# Shaping a nanobody against a DUF2283 protein

The target is a bacterial DUF2283 domain-containing protein.

Target sequence: MGVLNFYYDREADILYFSKGNPYAEQESQEIGNDLVVRLNPKTHEVEGLTILNFSGRFTDINAQPIPITAQMQLAST

Starting nanobody, numbered sequentially along the chain: QVQLVESGGGLVQAEGSLRLSCLVSGDFITAEDMGWYRQAPGKQREFVARIVGAEIIQYADSVRGRFTISKDNSKKTLYLQMGSLQPEDTAVYYCRLRSSGVYWGQGTQVTVSS

Predicted starting complex, target first:
């Protein structure tokens, strides 16, 4: 039930998207283009996305594809 | 609370080697990523090397093939082995760790003389 959070570390130039905090058993997988996902080790659900070298991606105004499929709904009250 | 202490900097001749260490007090294993950055006088801090997750390793183009990042979980220590050092590698080197927050060390000076 967690909402997505994002955090940009300007000095490292890394954007983090996450549901919850990192934990030791969480798996990390490089999915190309300086993208790393963190996965639940039991369900394989994506729990985080780390975008390395973030600021260099915006020399082009076109959309930047991320190879993840997602279900998106507004958080309910 | 997480604290980072760098060591191993110093003065070295060109083509020489140094090994930097970063001792982490606090939770080391849950870090999302950890790495080395450097700042030369009058320049912005720049990325050098990082470990993302357990074993994903990246290097800046300027150091690839000369520097090696590694870690020892039992000692809670991150390393940077620097070889074939050049005067352009002169900088303060900082350790960074991301876990529940972002933590930086105080830096260690590396000076490469020609």
């Amino acid at each position: 039930m967690g909402v997505l959070n994002f955090y940009y570390d300007r000095e490292a130039d890394i954007l983090y998207f996450s549901k919850g905090n990192p934990y030791a058993e969480q798996e990390s997988q490089e999915i190309g283009n300086d993208l790393v996902v963190r996965l639940n080790p039991k369900t394989h659900e994506v729990e985080g996305l780390t975008i390395l070298n973030f600021s260099g991606r915006f020399t082009d105004i076109n959309a930047q594809p991320i190879p993840i499929t997602a279900q998106m709904q507004l958080a309910s009250t | 609370q997480v604290q980072l202490v760098e060591s191993g900097g110093g003065l070295v001749q060109a083509e020489g080697s140094l090994r930097l260490s970063c001792l982490v007090s606090g939770d080391f294993i849950t870090a999302e990523d950890m790495g080395w950055y450097r700042q030369a006088p009058g320049k912005q801090r720049e990325f050098v090397a990082r470990i993302v997750g357990a074993e994903i390793i990246q290097y800046a183009d300027s150091v690839r093939g000369r520097f090696t990042i590694s870690k020892d979980n039992s000692k809670k220590t991150l390393y940077l082995q620097m070889g074939s050092l050049q005067p352009e590698d002169t900088a303060v080197y900082y350790c960074r760790l991301r876990s529940s927050g972002v933590y930086w060390g105080q830096g260690t000076q590396v000076t490469v003389s020609s």

All structures and binding effects here are computed estimates, and none has been tested by experiment.

## Mutant 1

What happens when the starting binder, the first template, changes E to Q at position 32, D to N at 33 and I to R at 56? In CDR1, E32 forms a salt bridge with target R38 and D33 hydrogen-bonds to target Y16. In CDR2, I56 rests on target S28, Q29, E30 and V36.

The mutant is predicted to bind worse and has no reliable pose. Losing charge or nonpolar packing could be responsible.

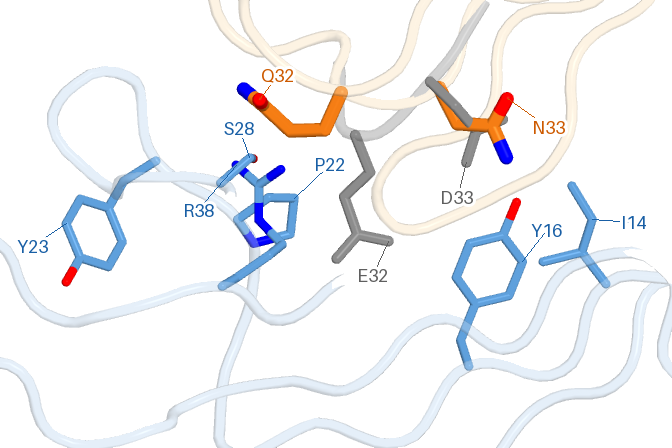
E to Q at 32 and D to N at 33, overlaid on the template's pose, with old side chains gray, new ones orange and target residues including Y16 and R38 blue. In every panel, a dashed line is a polar contact in that particular model; the text counts only contacts that most of the models share.

## Mutant 2

How does G to D at position 53 fare? This CDR2 glycine only grazes target S28 and R38.

Predicted binding is worse, so the template stays. The mutant cannot be placed with confidence, which leaves the cause unclear.

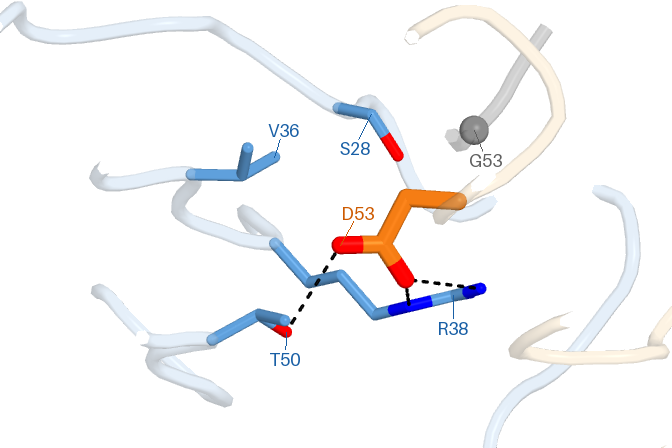
G to D at 53, with target S28, V36, R38 and T50.

## Mutant 3

What about E to L at position 32 with D to E at 33? Both original residues touch target Y16, and E32 also meets target P22 and R38.

This mutant is predicted to bind better and becomes the template. L32 keeps the same neighbors without the salt bridge, while E33 leaves target Y16 and sits near the like charge of target D9. Binder R96 loses its hydrogen bond to Y16, and binder Y37 trades target A12 for E11. Leucine may suit the tyrosine and proline rings, though neither mutation is tested alone.

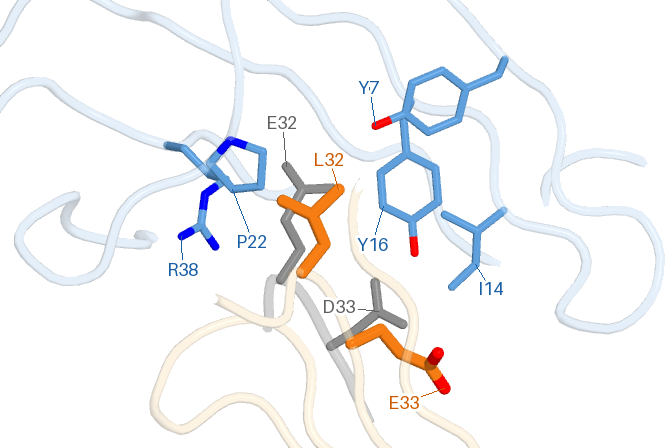
E to L at 32 and D to E at 33, with target Y16, P22 and R38.

## Mutant 4

What does L to M at position 32 do, where leucine lies against target Y16, P22 and R38?

Predicted binding is about the same, and leucine stays. Methionine retains Y16 and P22 but not R38, suggesting that covering the two rings is enough.

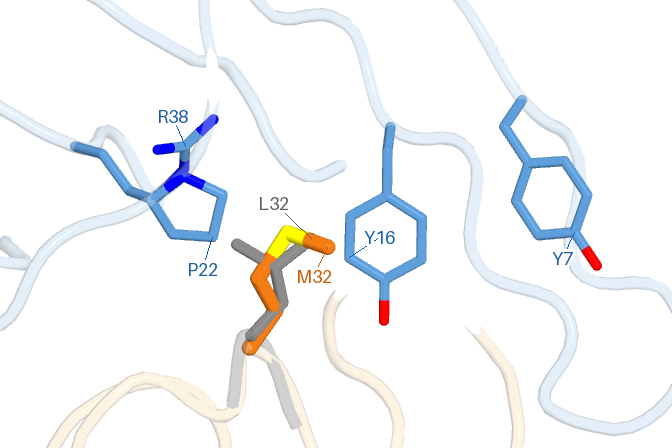
L to M at 32, with target Y7, Y16, P22 and R38.

## Mutant 5

What follows from T to I at position 30 and Q to L at 58? In CDR1, T30 touches target P22 and Y23 and hydrogen-bonds to the target's A24 backbone. In CDR2, Q58 hydrogen-bonds to target D34.

The pair is predicted to bind worse and is dropped. No dependable pose emerges, but neither new side chain can form hydrogen bonds, a plausible cost.

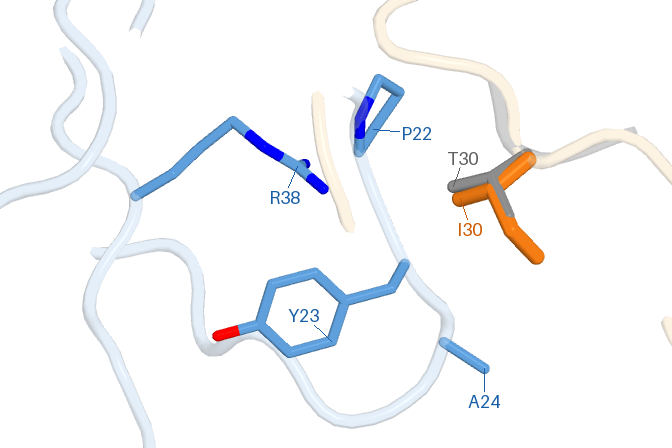
T to I at 30, with target P22, Y23 and A24.

## Mutant 6

How does the binder respond to R to L at position 50? This CDR2 arginine hydrogen-bonds to the backbone of target A12 and leans on target I14.

It is predicted to bind far worse, so arginine remains. The pose is uncertain, but leucine may lack the reach and polar tip that suit this site.

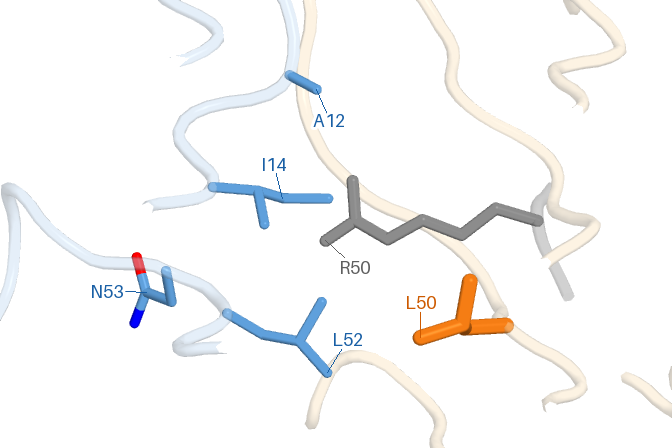
R to L at 50, with target A12, I14, L52 and N53.

## Mutant 7

What if L to F at position 32 accompanies R to K at 50? L32 covers target Y16, P22 and R38, while R50 reaches target A12 and I14.

Predicted binding is far worse, with no trustworthy pose, and the template stands. The ring may crowd its site, or lysine may be a poor substitute for arginine's broad, flat tip; the effects cannot be separated.

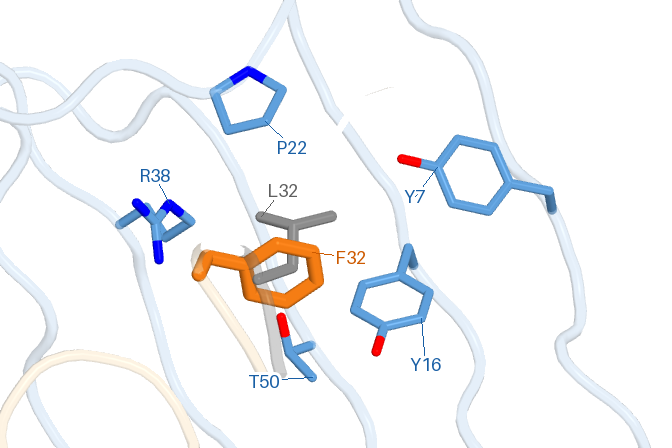
L to F at 32, overlaid on the template's pose, with target Y7, Y16, P22 and R38.

## Mutant 8

What is the effect of S to G at position 99? This CDR3 serine just brushes target Y7 and P22.

The mutant is predicted to bind about equally well and is not adopted. Glycine makes no lasting target contact, so the serine side chain probably contributes little.

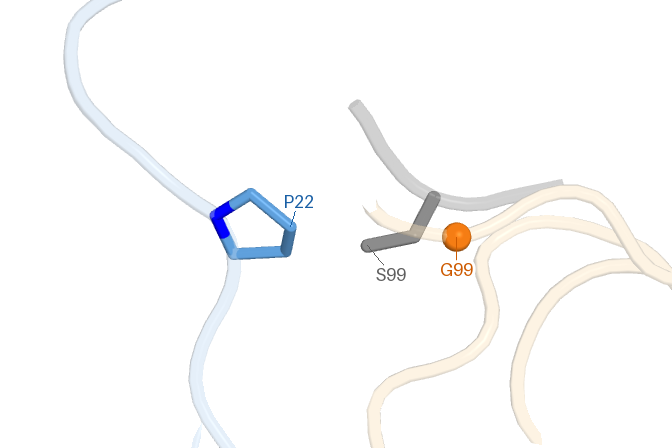
S to G at 99, with target P22.

## Mutant 9

What comes of I to L at position 56, where isoleucine sits against target E30 and V36?

The mutant is predicted to bind better and takes over as the template. Leucine touches target E30 and L52, and the backbone of binder A54 gains a hydrogen bond to target S28. The two side chains are equal in size, so the different branching probably helps the loop settle against the target's strands.

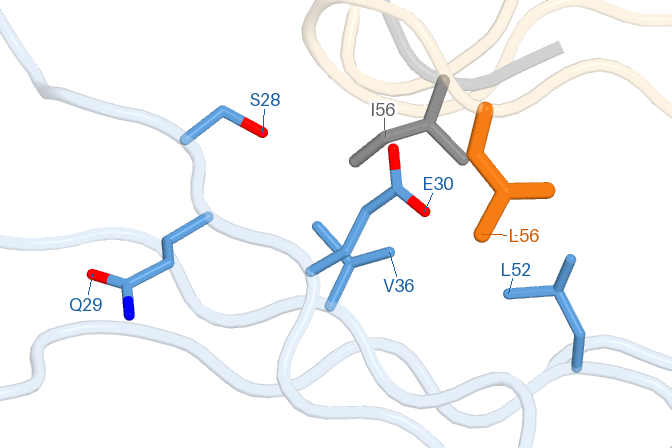
I to L at 56, with target S28, E30, V36 and L52.

## Mutant 10

How do L to N at position 56 and R to Q at 96 fare together? L56 contacts target E30 and L52, and R96 in CDR3 forms a salt bridge with target D9.

The result is far worse predicted binding, and both are discarded. There is no reliable pose to inspect, but asparagine offers less nonpolar surface and glutamine cannot form a salt bridge. Either loss could matter.

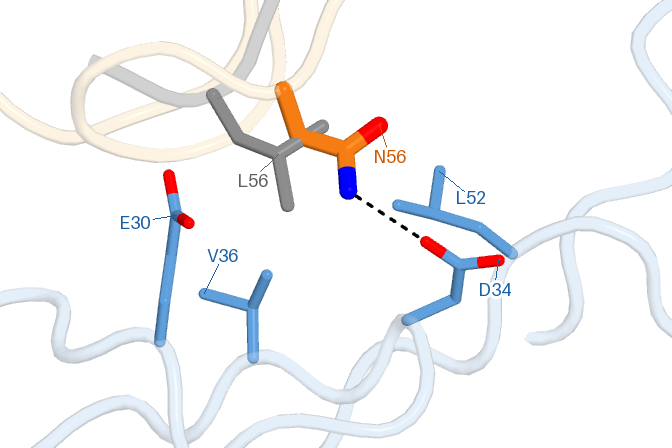
L to N at 56, with target E30, D34, V36 and L52.

## Mutant 11

What about L to V at position 56 with R to N at 98? L56 meets target E30 and L52, while R98 in CDR3 lies along target Y7 and Y16 and pairs with target D9.

Predicted binding is essentially unchanged, and the template stays. Valine touches target E30 and V36, and asparagine hydrogen-bonds to target Y7 and D9. Those bonds may make up for the lost salt bridge, although the two mutations could also offset each other.

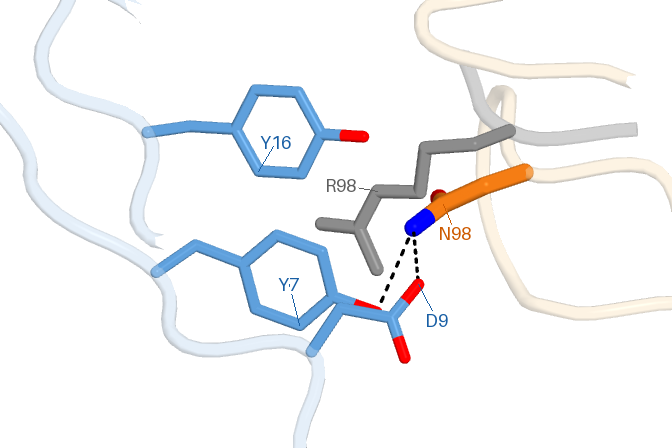
R to N at 98, with target Y7, D9 and Y16.

## Mutant 12

What happens with R to W at position 50? The arginine rests on target A12 and I14 and hydrogen-bonds to the A12 backbone.

This mutant is predicted to bind far worse and is set aside. Its placement is unresolved, but a rigid, uncharged ring probably cannot stand in for a flexible, charged chain here.

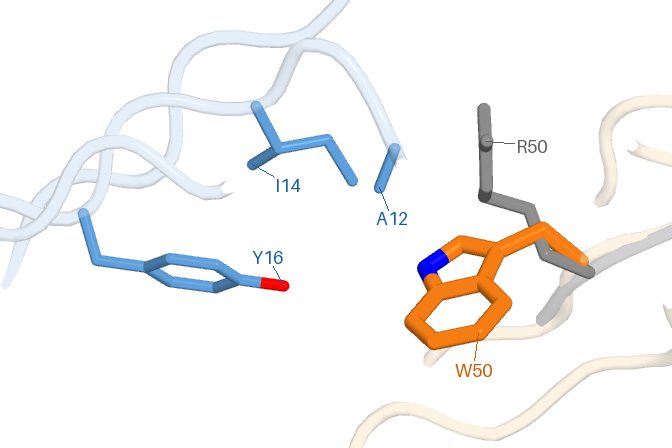
R to W at 50, overlaid on the template's pose, with target A12, I14 and Y16.

## Mutant 13

What do T to S at position 30, A to G at 54 and S to N at 100 do together? T30 contacts target P22, Y23 and A24, the A54 backbone bonds to target S28, and S100 skims target N21 and P22.

The mutant is predicted to bind much as before and is not kept. S30 retains only target Y23, G54 has no stable contact, and N100 stays peripheral. The lost hydrogen bonds to target A24 and S28 therefore seem dispensable here.

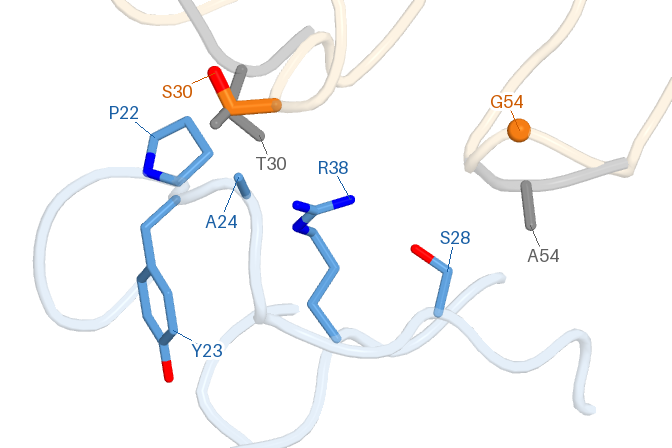
T to S at 30 and A to G at 54, with target P22, Y23, A24 and S28.

## Mutant 14

How does R to F at position 50 fare alongside E to D at 55 and S to D at 100? R50 engages target A12 and I14. E55 lightly touches target E30, as S100 does target N21 and P22.

Binding is predicted to be far worse, so the template holds. The pose shifts: F50 meets target L52, neither aspartate makes a steady contact, and binder L32 leaves target Y16 and R38 for Y23. Given mutants 6 and 12, losing arginine is the likeliest cause, though the aspartates may contribute.

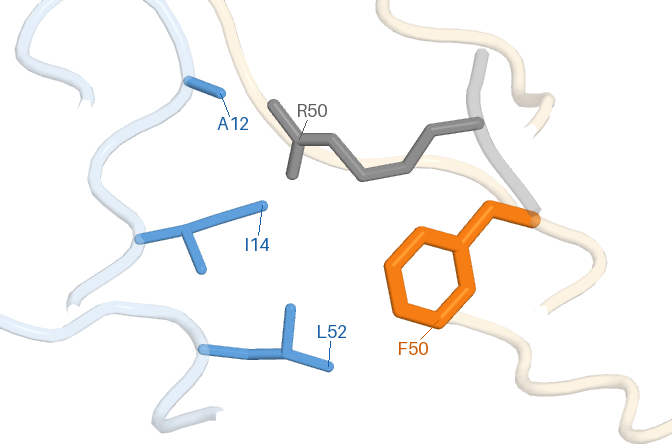
R to F at 50, with target A12, I14 and L52.

## Mutant 15

What follows from T to V at position 30, G to L at 53 and R to V at 96? T30 sits on the target's P22 to A24 loop, G53 grazes target S28, and R96 pairs with target D9.

The combination is predicted to bind far worse and is dropped. No convincing pose is found. As in mutant 10, the charge at 96 is removed, which makes it a suspect without isolating it.

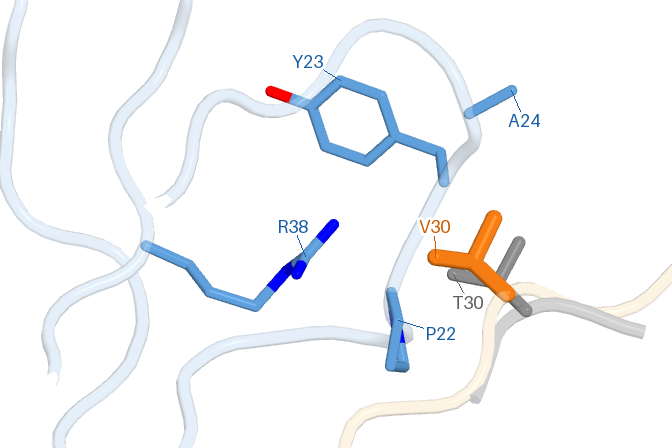
T to V at 30, with target P22, Y23 and A24.

## Mutant 16

What if R to K at position 50, G to E at 53 and L to F at 56 are combined? R50 contacts target A12 and I14, G53 brushes target S28, and L56 lies on target E30 and L52.

Predicted binding is worse, and the template is retained. Lysine keeps the bond to the target's A12 backbone, E53 hydrogen-bonds to target S28 and T50, and F56 touches target E30 and V36. Binder A54 loses its bond to S28. These mixed changes do not clearly explain the decline.

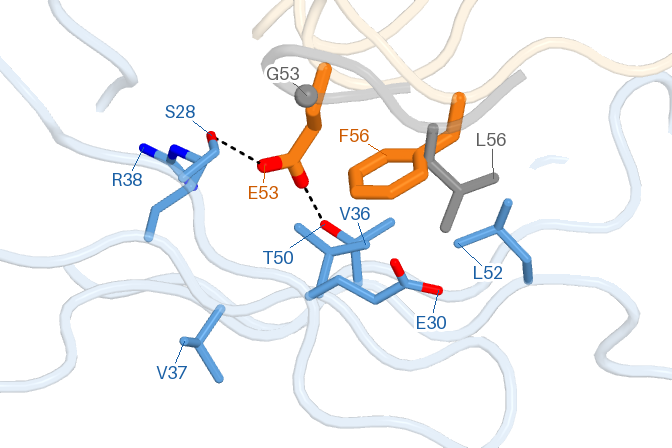
G to E at 53 and L to F at 56, with target S28, E30, V36, R38 and T50.

## Mutant 17

What comes of G to D at position 53, E to V at 55 and R to N at 98? G53 and E55 barely reach target S28 and E30, respectively. R98 touches target Y7 and Y16 and pairs with target D9.

The mutant is predicted to bind far better and becomes the template. D53 lies against target V36, forms a salt bridge with target R38 and hydrogen-bonds to target T50, while its backbone bonds to target S28. V55 rests on target S28 and E30, and N98 hydrogen-bonds to target Y7 and D9. Binder R50 loses its bond to the target's A12 backbone.

Aspartate may fill an underused site while valine removes a negative charge near target E30. Yet D53 alone is unfavorable in mutant 2, and N98 appears without a net gain in mutant 11, so any benefit from either probably depends on the surrounding sequence.

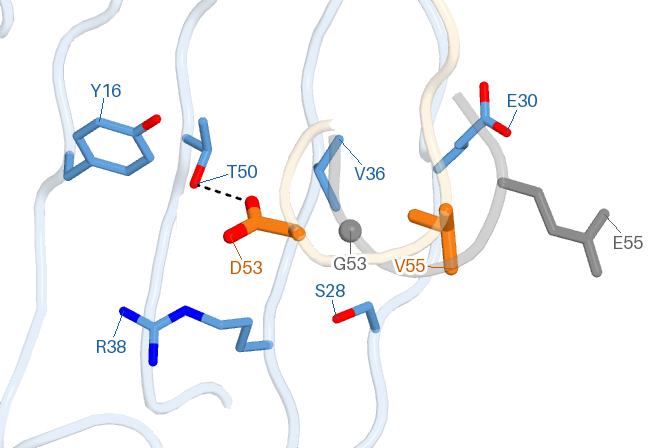
G to D at 53 and E to V at 55, with target S28, E30, V36, R38 and T50.

## Mutant 18

How do T to V at position 30, D to Y at 53 and Q to R at 58 fare? T30 touches target P22 and Y23, D53 engages target S28, V36, R38 and T50, and Q58 hydrogen-bonds to target N53.

Predicted binding is about level, so the template stays. V30 keeps threonine's contacts. Y53 gives up the salt bridge and the T50 hydrogen bond but reaches target Y16, and R58 forms a salt bridge with target D34. Gains and losses may cancel.

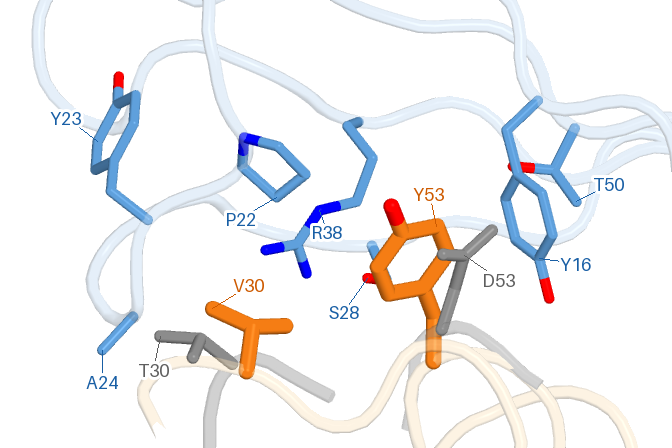
D to Y at 53 and T to V at 30, with target Y16, P22, Y23, R38 and T50.

## What does this target want from a binder?

The best design is mutant 17, which is predicted to bind far better than the start and has a confidently modeled interface. It carries E to L at 32, D to E at 33, G to D at 53, E to V at 55, I to L at 56 and R to N at 98.

Final sequence: QVQLVESGGGLVQAEGSLRLSCLVSGDFITALEMGWYRQAPGKQREFVARIVDAVLIQYADSVRGRFTISKDNSKKTLYLQMGSLQPEDTAVYYCRLNSSGVYWGQGTQVTVSS

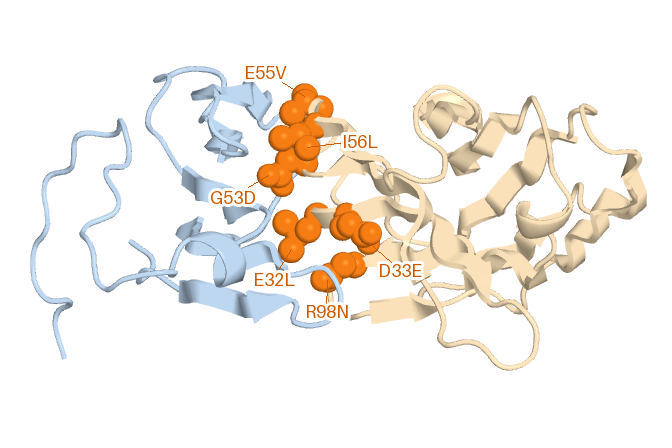
The final complex, with the target pale blue, the binder pale orange and side chains that differ from the start as orange spheres.

In CDR1, the predictions favor leucine or methionine at binder position 32, against target Y16 and P22. Binder E33 arrives with that leucine but lies near target D9, and its own value is unknown.

In CDR2, they favor arginine at 50, beside target A12, and leucine at 56, over target E30, V36 and L52. Aspartate at 53, facing target R38 and T50, is favored in the company of binder V55 and N98. Tyrosine is tolerated at 53 in the one combination tried.

The target's acidic D9 and E11 appear to suit the binder's R96 and framework R45, while either asparagine or arginine at 98 can engage target Y7 and D9. Binder positions 30, 54, 99 and 100 seem to accept modest changes.

Above all, the predictions argue against replacing binder R50: every mutant lacking it is predicted to bind worse, even with lysine. Removing the charge at 96 or placing a polar residue at 56 also looks unfavorable, though that evidence comes only from combined mutations.